Researcher: The target is a DUF6573 family protein from the Bacillus cereus group: MNSLFGPAIHTYTRAEAIADGSLIDISNTAKEAGITIPIAITKRVFDFMVDNESEKDPVAMDWKTYDICSMLVYAAKRLPGNSEMLYPIVRICNGEESNVNLKATILGGDNGEPVFTVSLPDED

The starting design is a 79-residue minibinder: QADPLLLLAQIDGDELRITMIPDGEESVSTFSDAEVLRRFSNGDIEVRFTDDDGTTWDAFLWRLPNSDVFYARLREVAR

Here is the predicted structure of the unmutated complex.
Amino acid sequence: MNSLFGPAIHTYTRAEAIADGSLIDISNTAKEAGITIPIAITKRVFDFMVDNESEKDPVAMDWKTYDICSMLVYAAKRLPGNSEMLYPIVRICNGEESNVNLKATILGGDNGEPVFTVSLPDED
Amino acid sequence: QADPLLLLAQIDGDELRITMIPDGEESVSTFSDAEVLRRFSNGDIEVRFTDDDGTTWDAFLWRLPNSDVFYARLREVAR
Repeated sequence: MNSLFGPAIHTYTRAEAIADGSLIDISNTAKEAGITIPIAITKRVFDFMVDNESEKDPVAMDWKTYDICSMLVYAAKRLPGNSEMLYPIVRICNGEESNVNLKATILGGDNGEPVFTVSLPDED
Repeated sequence: QADPLLLLAQIDGDELRITMIPDGEESVSTFSDAEVLRRFSNGDIEVRFTDDDGTTWDAFLWRLPNSDVFYARLREVAR
């Protein structure tokens, strides 16, 4: 059956998504918050939560990244057992604050290892 | 859907007051030897303090609008 349709189409990998910027690997900061599996945020989460200030400062952006991770850990302790969960976090953008939800999903990575992806709730 | 964990901070000289508001219950901790590591142009502040157990913490304080109150997060300083 499959031989009638030629070779398989290349599958878009997590490694390619990190290389092209669609996912941002935050695993190093996540370890400080107690997350020991690989974790990435989508470009939309990065723009919405991390790189959302008029003045760019890497230390301040790392703290916002840390906050994403620490709030995931806090929420996971209270709502264990799901491969997909929503969790609340305070968003600060140019001095304005709001409560927002992020979506954390555990799926298989490129080699089948468990990985976290953090995305916006309406993001496919 | 639970509210996010709130840590609020106020700083007056070297005194750092952290208010934790999990699930609407308020608790307050005060630290008298806080050191300002950096003040950002937007009013945010990074501080370092040591708790009663001798653990050193860094804190990032995001300034809330028209207020002397900050939203805060803490990270333990590795030894």

How does it sit?

Modeller: Its strands lie across the target's helices. Binder F60, W62, R73 and R75 gather around target W63, while binder Y71 rests on target V90 and I92. Salt bridges join binder R38 to target D57, binder R73 to target D67, and binder R75 to target E32 and D62. All structures and outcomes here come from comparing computed predictions, not from measurement.

Researcher: Call the best design so far the reference. The first variant makes the binder replacements N42->Q, A59->F and W62->Y. N42 and A59 graze target E53 and W63 respectively, and W62 lies against target W63, K64 and I92. How would you describe the impact on binding?

Modeller: Strongly negative, most likely. The prediction finds no reliable placement for the binder. Losing the broad tryptophan ring is a plausible cause, but the other replacements could contribute.

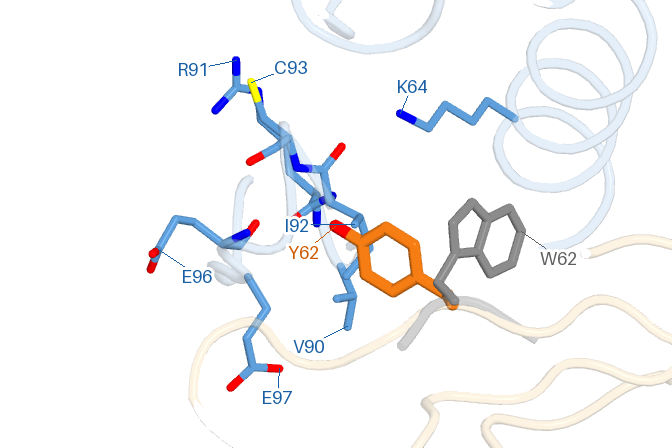
W62->Y, with the variant laid onto the reference pose near target K64, I92 and E97; the old side chain is gray, the new one orange and target residues blue. Only one of the repeated predictions is pictured each time, with dashes for its possible hydrogen bonds; some don't hold up in repeat predictions, and the text doesn't count them.

Researcher: Take Q1->M, L6->Q and R73->L. Q1 has no steady partner, L6 brushes target V90, and R73, on strand 7, touches target W63 and M71 besides pairing with D67. Is this change neutral?

Modeller: No, it's predicted to be very detrimental. Q6 meets target V90 and L73 still reaches target W63 and D67, but the salt bridge disappears, as does the backbone hydrogen bond from binder L74 to target Y66. Leaving that aspartate unpaired may be costly, though R73->L isn't isolated.

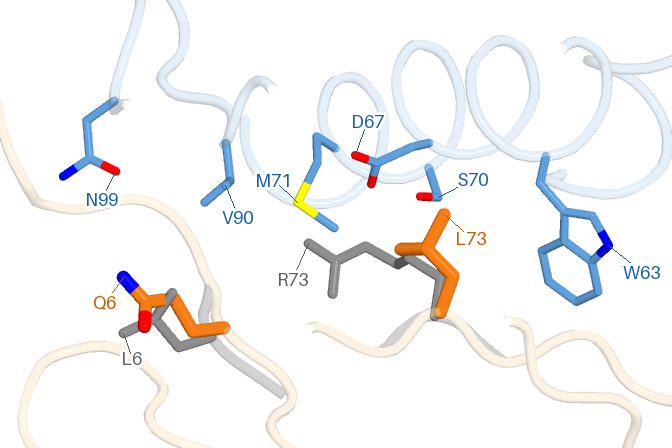
R73->L and L6->Q, with target W63, D67, M71 and V90.

Researcher: L74->V alters the strand 7 residue whose backbone bonds to target Y66. Is this a worse binder than the reference?

Modeller: No, it's predicted to bind about the same, so the reference stays. The bond survives, presumably because it doesn't involve the side chain.

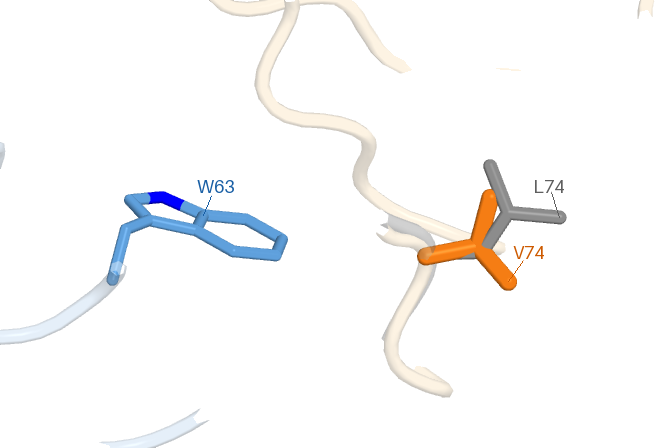
L74->V beside target W63.

Researcher: P22 skims target Y74, R38 pairs with target D57, and Y71 covers target V90 and I92. Would a variant with P22->N, R38->H and Y71->Q lose grip?

Modeller: Yes, its modelled grip loosens greatly. N22 hydrogen-bonds to target Y74 and Q71 keeps the tyrosine's neighbours, but H38 has no steady contact, and binder L64 leaves target E97. The lost charge pair and aromatic surface could both matter.

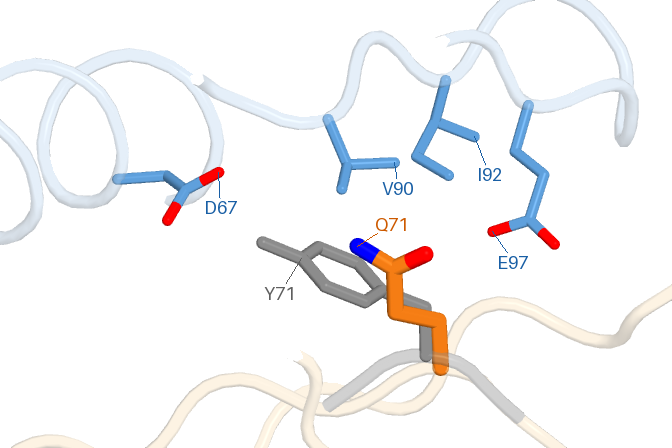
Y71->Q among target D67, V90, I92 and E97.

Researcher: In the binder's opening loop, D3 grazes target P88, and P4 lies on target P88, I89, V90 and N99. On strand 5, E46 hydrogen-bonds to target W63. Tighter or looser after D3->P, P4->L and E46->L?

Modeller: Tighter, by prediction, and this becomes the reference. P3 settles against target Y74 and R78, L4 against target P88, I89 and V90, and L46 against target W63. Binder A2 also reaches target Y87. Extra nonpolar surface probably suits these largely hydrophobic patches, but no single replacement can take the credit.

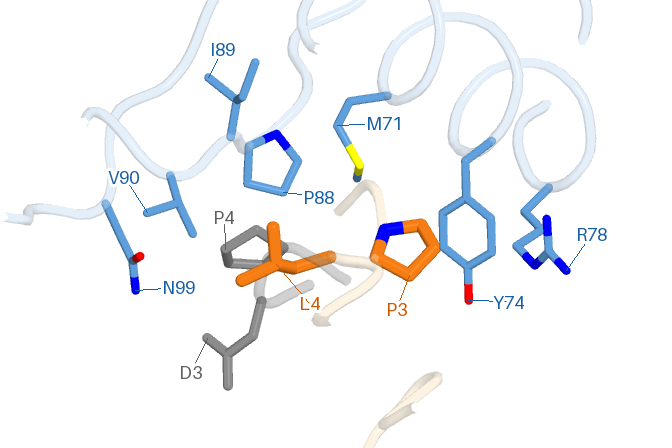
P4->L and D3->P, with target Y74, R78, P88 and V90.

Researcher: What's the binding outcome of P22->E, at the strand 2 proline that only skims target Y74?

Modeller: A predicted improvement, carried forward into the reference. E22 lies against target Y74, hydrogen-bonds to it and forms a salt bridge with target R78. Binder D23 also pairs with that arginine. The opening loop shifts, with L4 gaining target Y74 and A75 as A2 and P3 give up contacts. The likely benefit is negative charge placed beside a positive side chain and a hydroxyl donor.

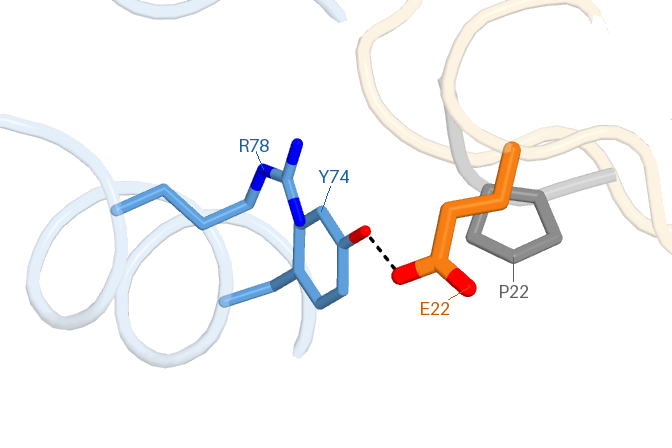
P22->E with target Y74 and R78.

Researcher: F60, on strand 6, rests on target A60 and W63. What impact does F60->Y have?

Modeller: Negligible, according to the prediction, so phenylalanine stays. Tyrosine meets the same residues, suggesting that the ring does the work and the hydroxyl adds little.

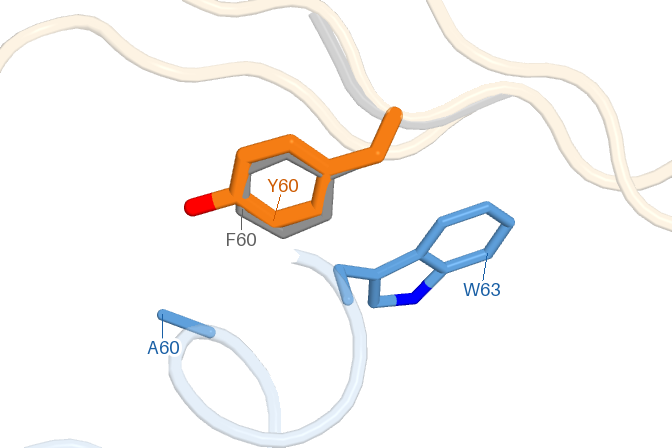
F60->Y with target A60 and W63.

Researcher: P3 now just brushes target P88 and N99. Is P3->L neutral for binding?

Modeller: Yes, neutral as modelled, and it isn't kept. Leucine lies more fully against target P88, I89, V90 and N99. The contacts don't explain why that brings no gain.

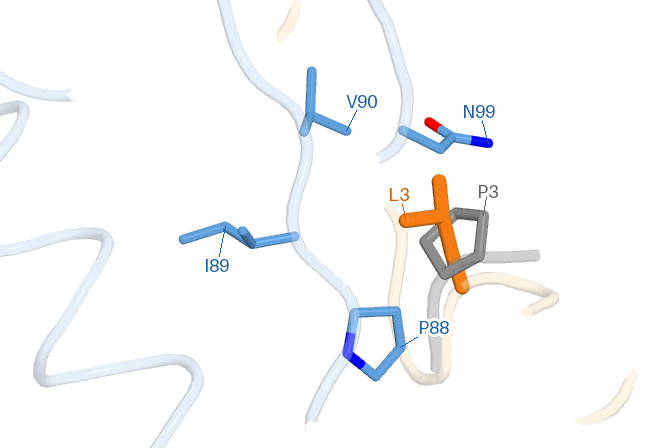
P3->L with target P88, I89, V90 and N99.

Researcher: Consider E22->P, A34->L and L46->E. E22 holds target Y74 and R78, loop residue A34 has no steady partner, and L46 leans on target W63. Does this bind worse than the reference?

Modeller: Yes, it's expected to bind worse. P22 loses the hydrogen bond and salt bridge, and binder L4 leaves target Y74 and A75. E46 regains its bond to target W63, while L34 stays out of contact. The result fits the earlier benefit of glutamate at 22, without telling us what position 46 contributes alone.

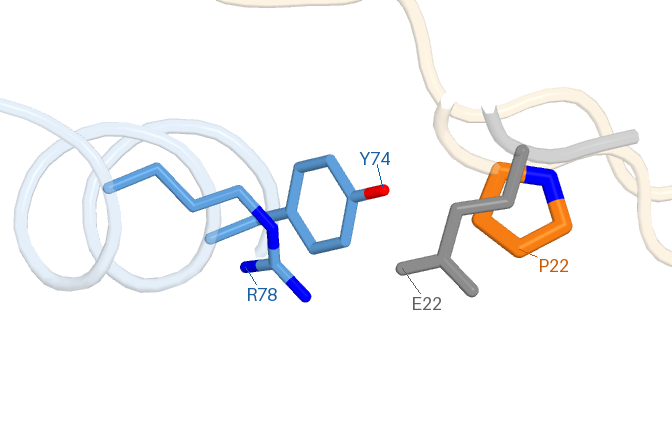
E22->P with target Y74 and R78.

Researcher: F40, on strand 4, touches target D57, A59 grazes target W63, and loop residue L64 rests on target E97. Would F40->L, A59->G and L64->M cost any grip?

Modeller: Yes, the computed grip loosens. L40 still meets target D57 and G59 still grazes target W63, but M64 only skims target G95 and E97. Binder P65 gains target G95, while binder L4 loses target A75. Poorer packing may be responsible, or glycine may make strand 6 less stable.

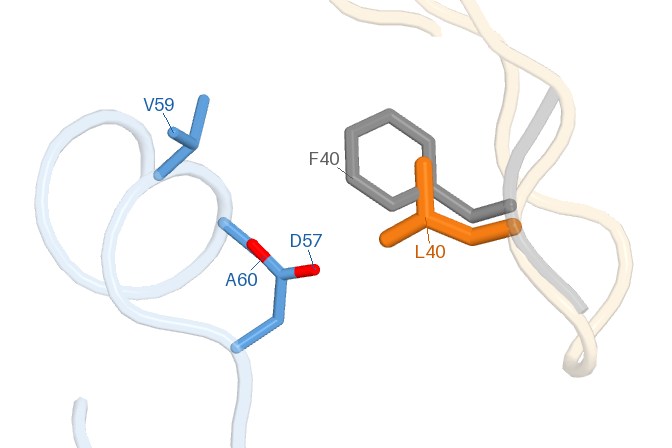
F40->L near target D57, V59 and A60.

Researcher: In the current reference, L74 makes only glancing contact with target W63 and Y66. Tighter or looser after L74->V here?

Modeller: Neither, really, in the prediction. Valine touches both just as lightly, so this side chain again seems to contribute little.

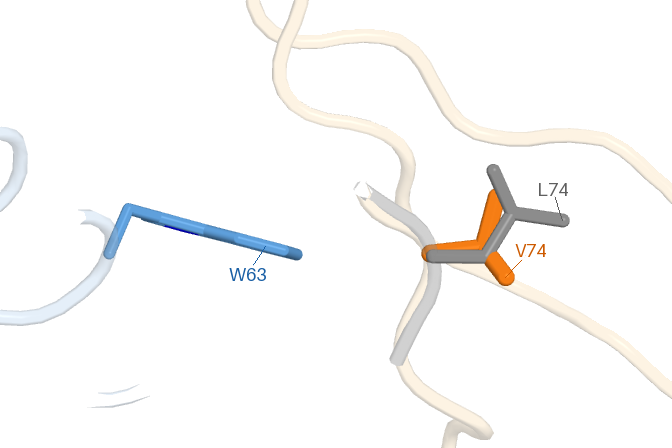
L74->V next to target W63.

Researcher: What's the outcome of L46->M, where leucine lies against target W63?

Modeller: No meaningful shift in predicted binding. Methionine lies on the same ring, so either medium-sized hydrophobic side chain appears to serve. Leucine stays.

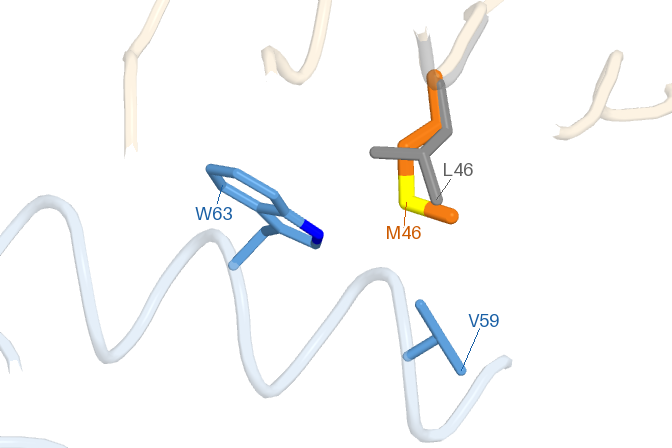
L46->M with target V59 and W63.

Researcher: R75, on strand 7, pairs with target E32 and D62 and lies against target W63 and Y66. How would you describe the impact of R75->N?

Modeller: Severely negative, most likely: no dependable bound arrangement is predicted. Asparagine is short and uncharged, so it probably can neither pair with those acids nor cover the rings. Here the loss traces to a single replacement.

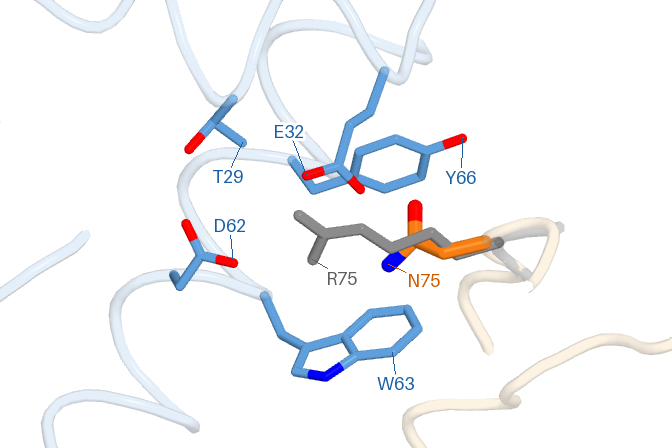
R75->N, with the variant overlaid on the reference pose near target E32, D62, W63 and Y66.

Researcher: Is R75->K, among those same acids and rings, a neutral change?

Modeller: Yes, it's computed to be neutral, and arginine stays. Lysine keeps the salt bridge to target E32 and the contact with target W63 and Y66, though not the bridge to D62. Binder L74 regains its backbone bond to target Y66, while binder R73 leaves target W63. A long, positive side chain seems to be sufficient.

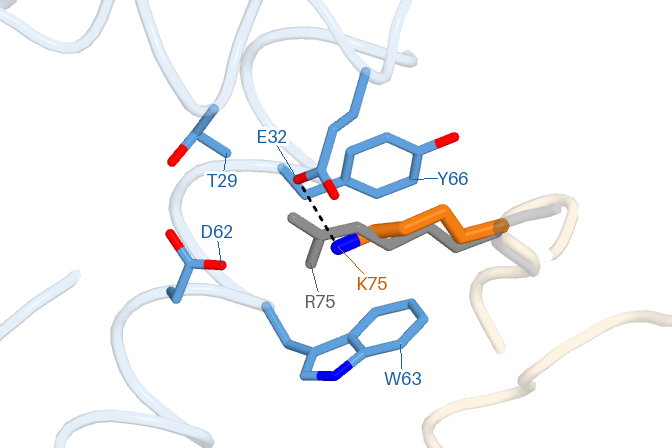
R75->K with target E32, D62, W63 and Y66.

Researcher: Binder R63, on strand 6, hardly reaches target G95. Is binding worse after R63->E?

Modeller: No, it's predicted to be about the same. Glutamate is equally peripheral, which may be why reversing the charge matters so little.

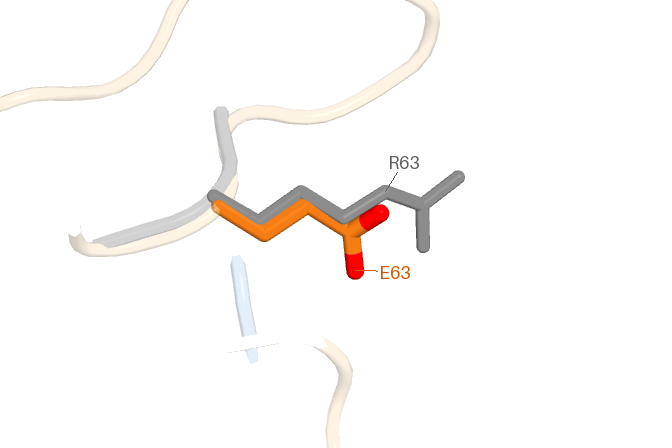
R63->E, with no target residue near enough to draw.

Researcher: L4 sits against target Y74, A75 and P88. Would the L4->Y variant lose grip?

Modeller: No, its expected grip is about the same, so leucine remains. Tyrosine only brushes target Y74, P88 and N99, and binder D23 loses its bridge to target R78. However, binder A2 picks up target P88, and binder P3 picks up target Y74 and A75. The loop may compensate by rearranging.

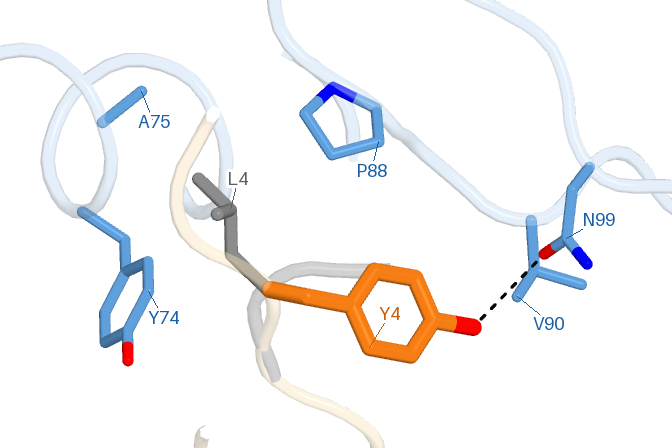
L4->Y among target Y74, A75, P88 and N99.

Researcher: R75->D replaces the arginine that pairs with target E32 and D62 and rests on target W63 and Y66. Tighter or looser binding?

Modeller: Far looser, by prediction, with no reliable placement for the binder. Aspartate is short, like asparagine, and its negative charge probably repels the target acids that arginine or lysine would attract.

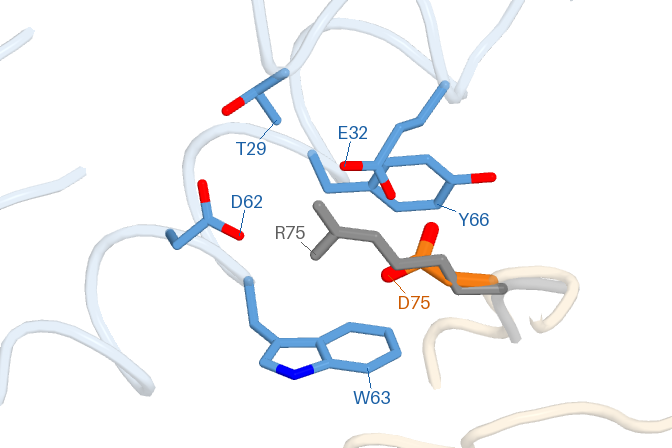
R75->D, with the variant overlaid on the reference pose near target E32, D62, W63 and Y66.

Researcher: Binder loop residue S41 hydrogen-bonds to target E55. What's the binding outcome of S41->R?

Modeller: No meaningful shift, as modelled. Arginine lies against that glutamate and forms a salt bridge, but the cost of desolvating and ordering a long side chain may cancel the gain. Serine stays.

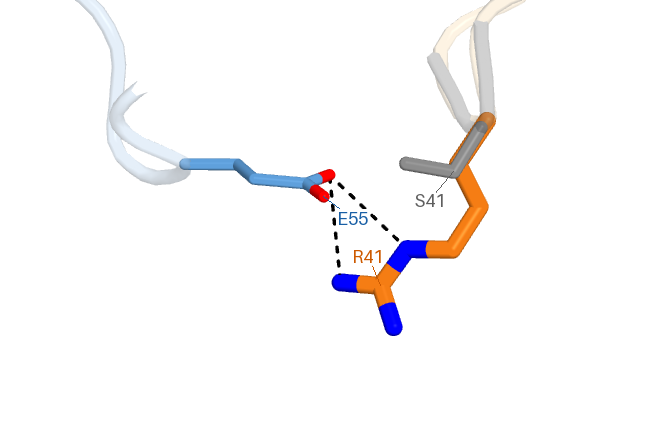
S41->R with target E55.

Researcher: P3 grazes target P88 and N99, L4 meets target Y74, A75 and P88, and R75 holds target E32, D62, W63 and Y66. How would you describe the impact of P3->M, L4->W and R75->N together?

Modeller: Strongly negative, most likely, as the prediction gives no trustworthy placement of the binder. R75->N does that alone, so it could account for the result, and the loop replacements can't be judged.

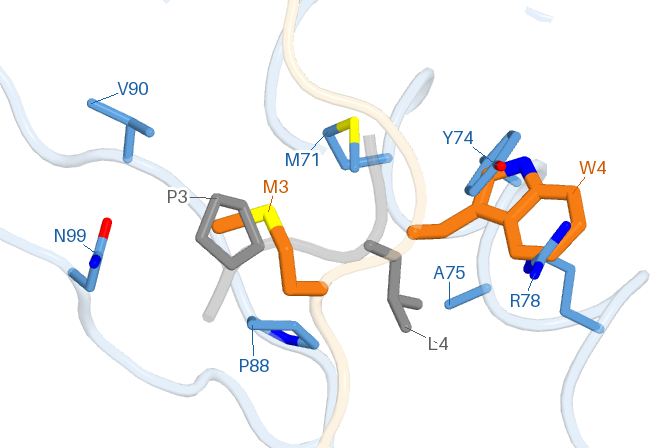
L4->W and P3->M, with the variant overlaid on the reference pose near target Y74, A75, R78 and P88.

Researcher: Which design is best overall?

Modeller: The one carrying D3->P, P4->L, P22->E and E46->L, with a confident interface and far better predicted binding than the start: QAPLLLLLAQIDGDELRITMIEDGEESVSTFSDAEVLRRFSNGDILVRFTDDDGTTWDAFLWRLPNSDVFYARLREVAR

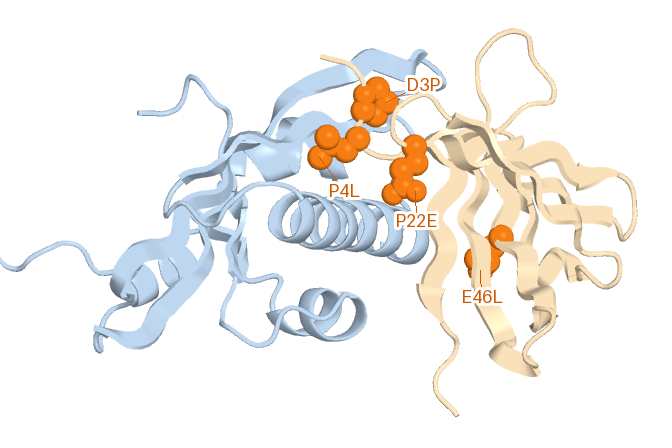
The final complex, with the target pale blue, the binder pale orange and side chains that differ from the start as orange spheres.

Researcher: What does this target want from a binder?

Modeller: The predictions most clearly favor a long, positive side chain at binder 75, facing target E32 and D62, and glutamate at binder 22, facing target Y74 and R78. Around target W63, they accept phenylalanine or tyrosine at binder 60 and leucine or methionine at 46. They also favor a largely nonpolar loop at binder 3 and 4, and keeping binder R38, F40, W62, L64, Y71 and R73, though that evidence comes from combined replacements. They argue against short neutral or acidic residues at binder 75, and against assuming that an extra contact will improve predicted binding.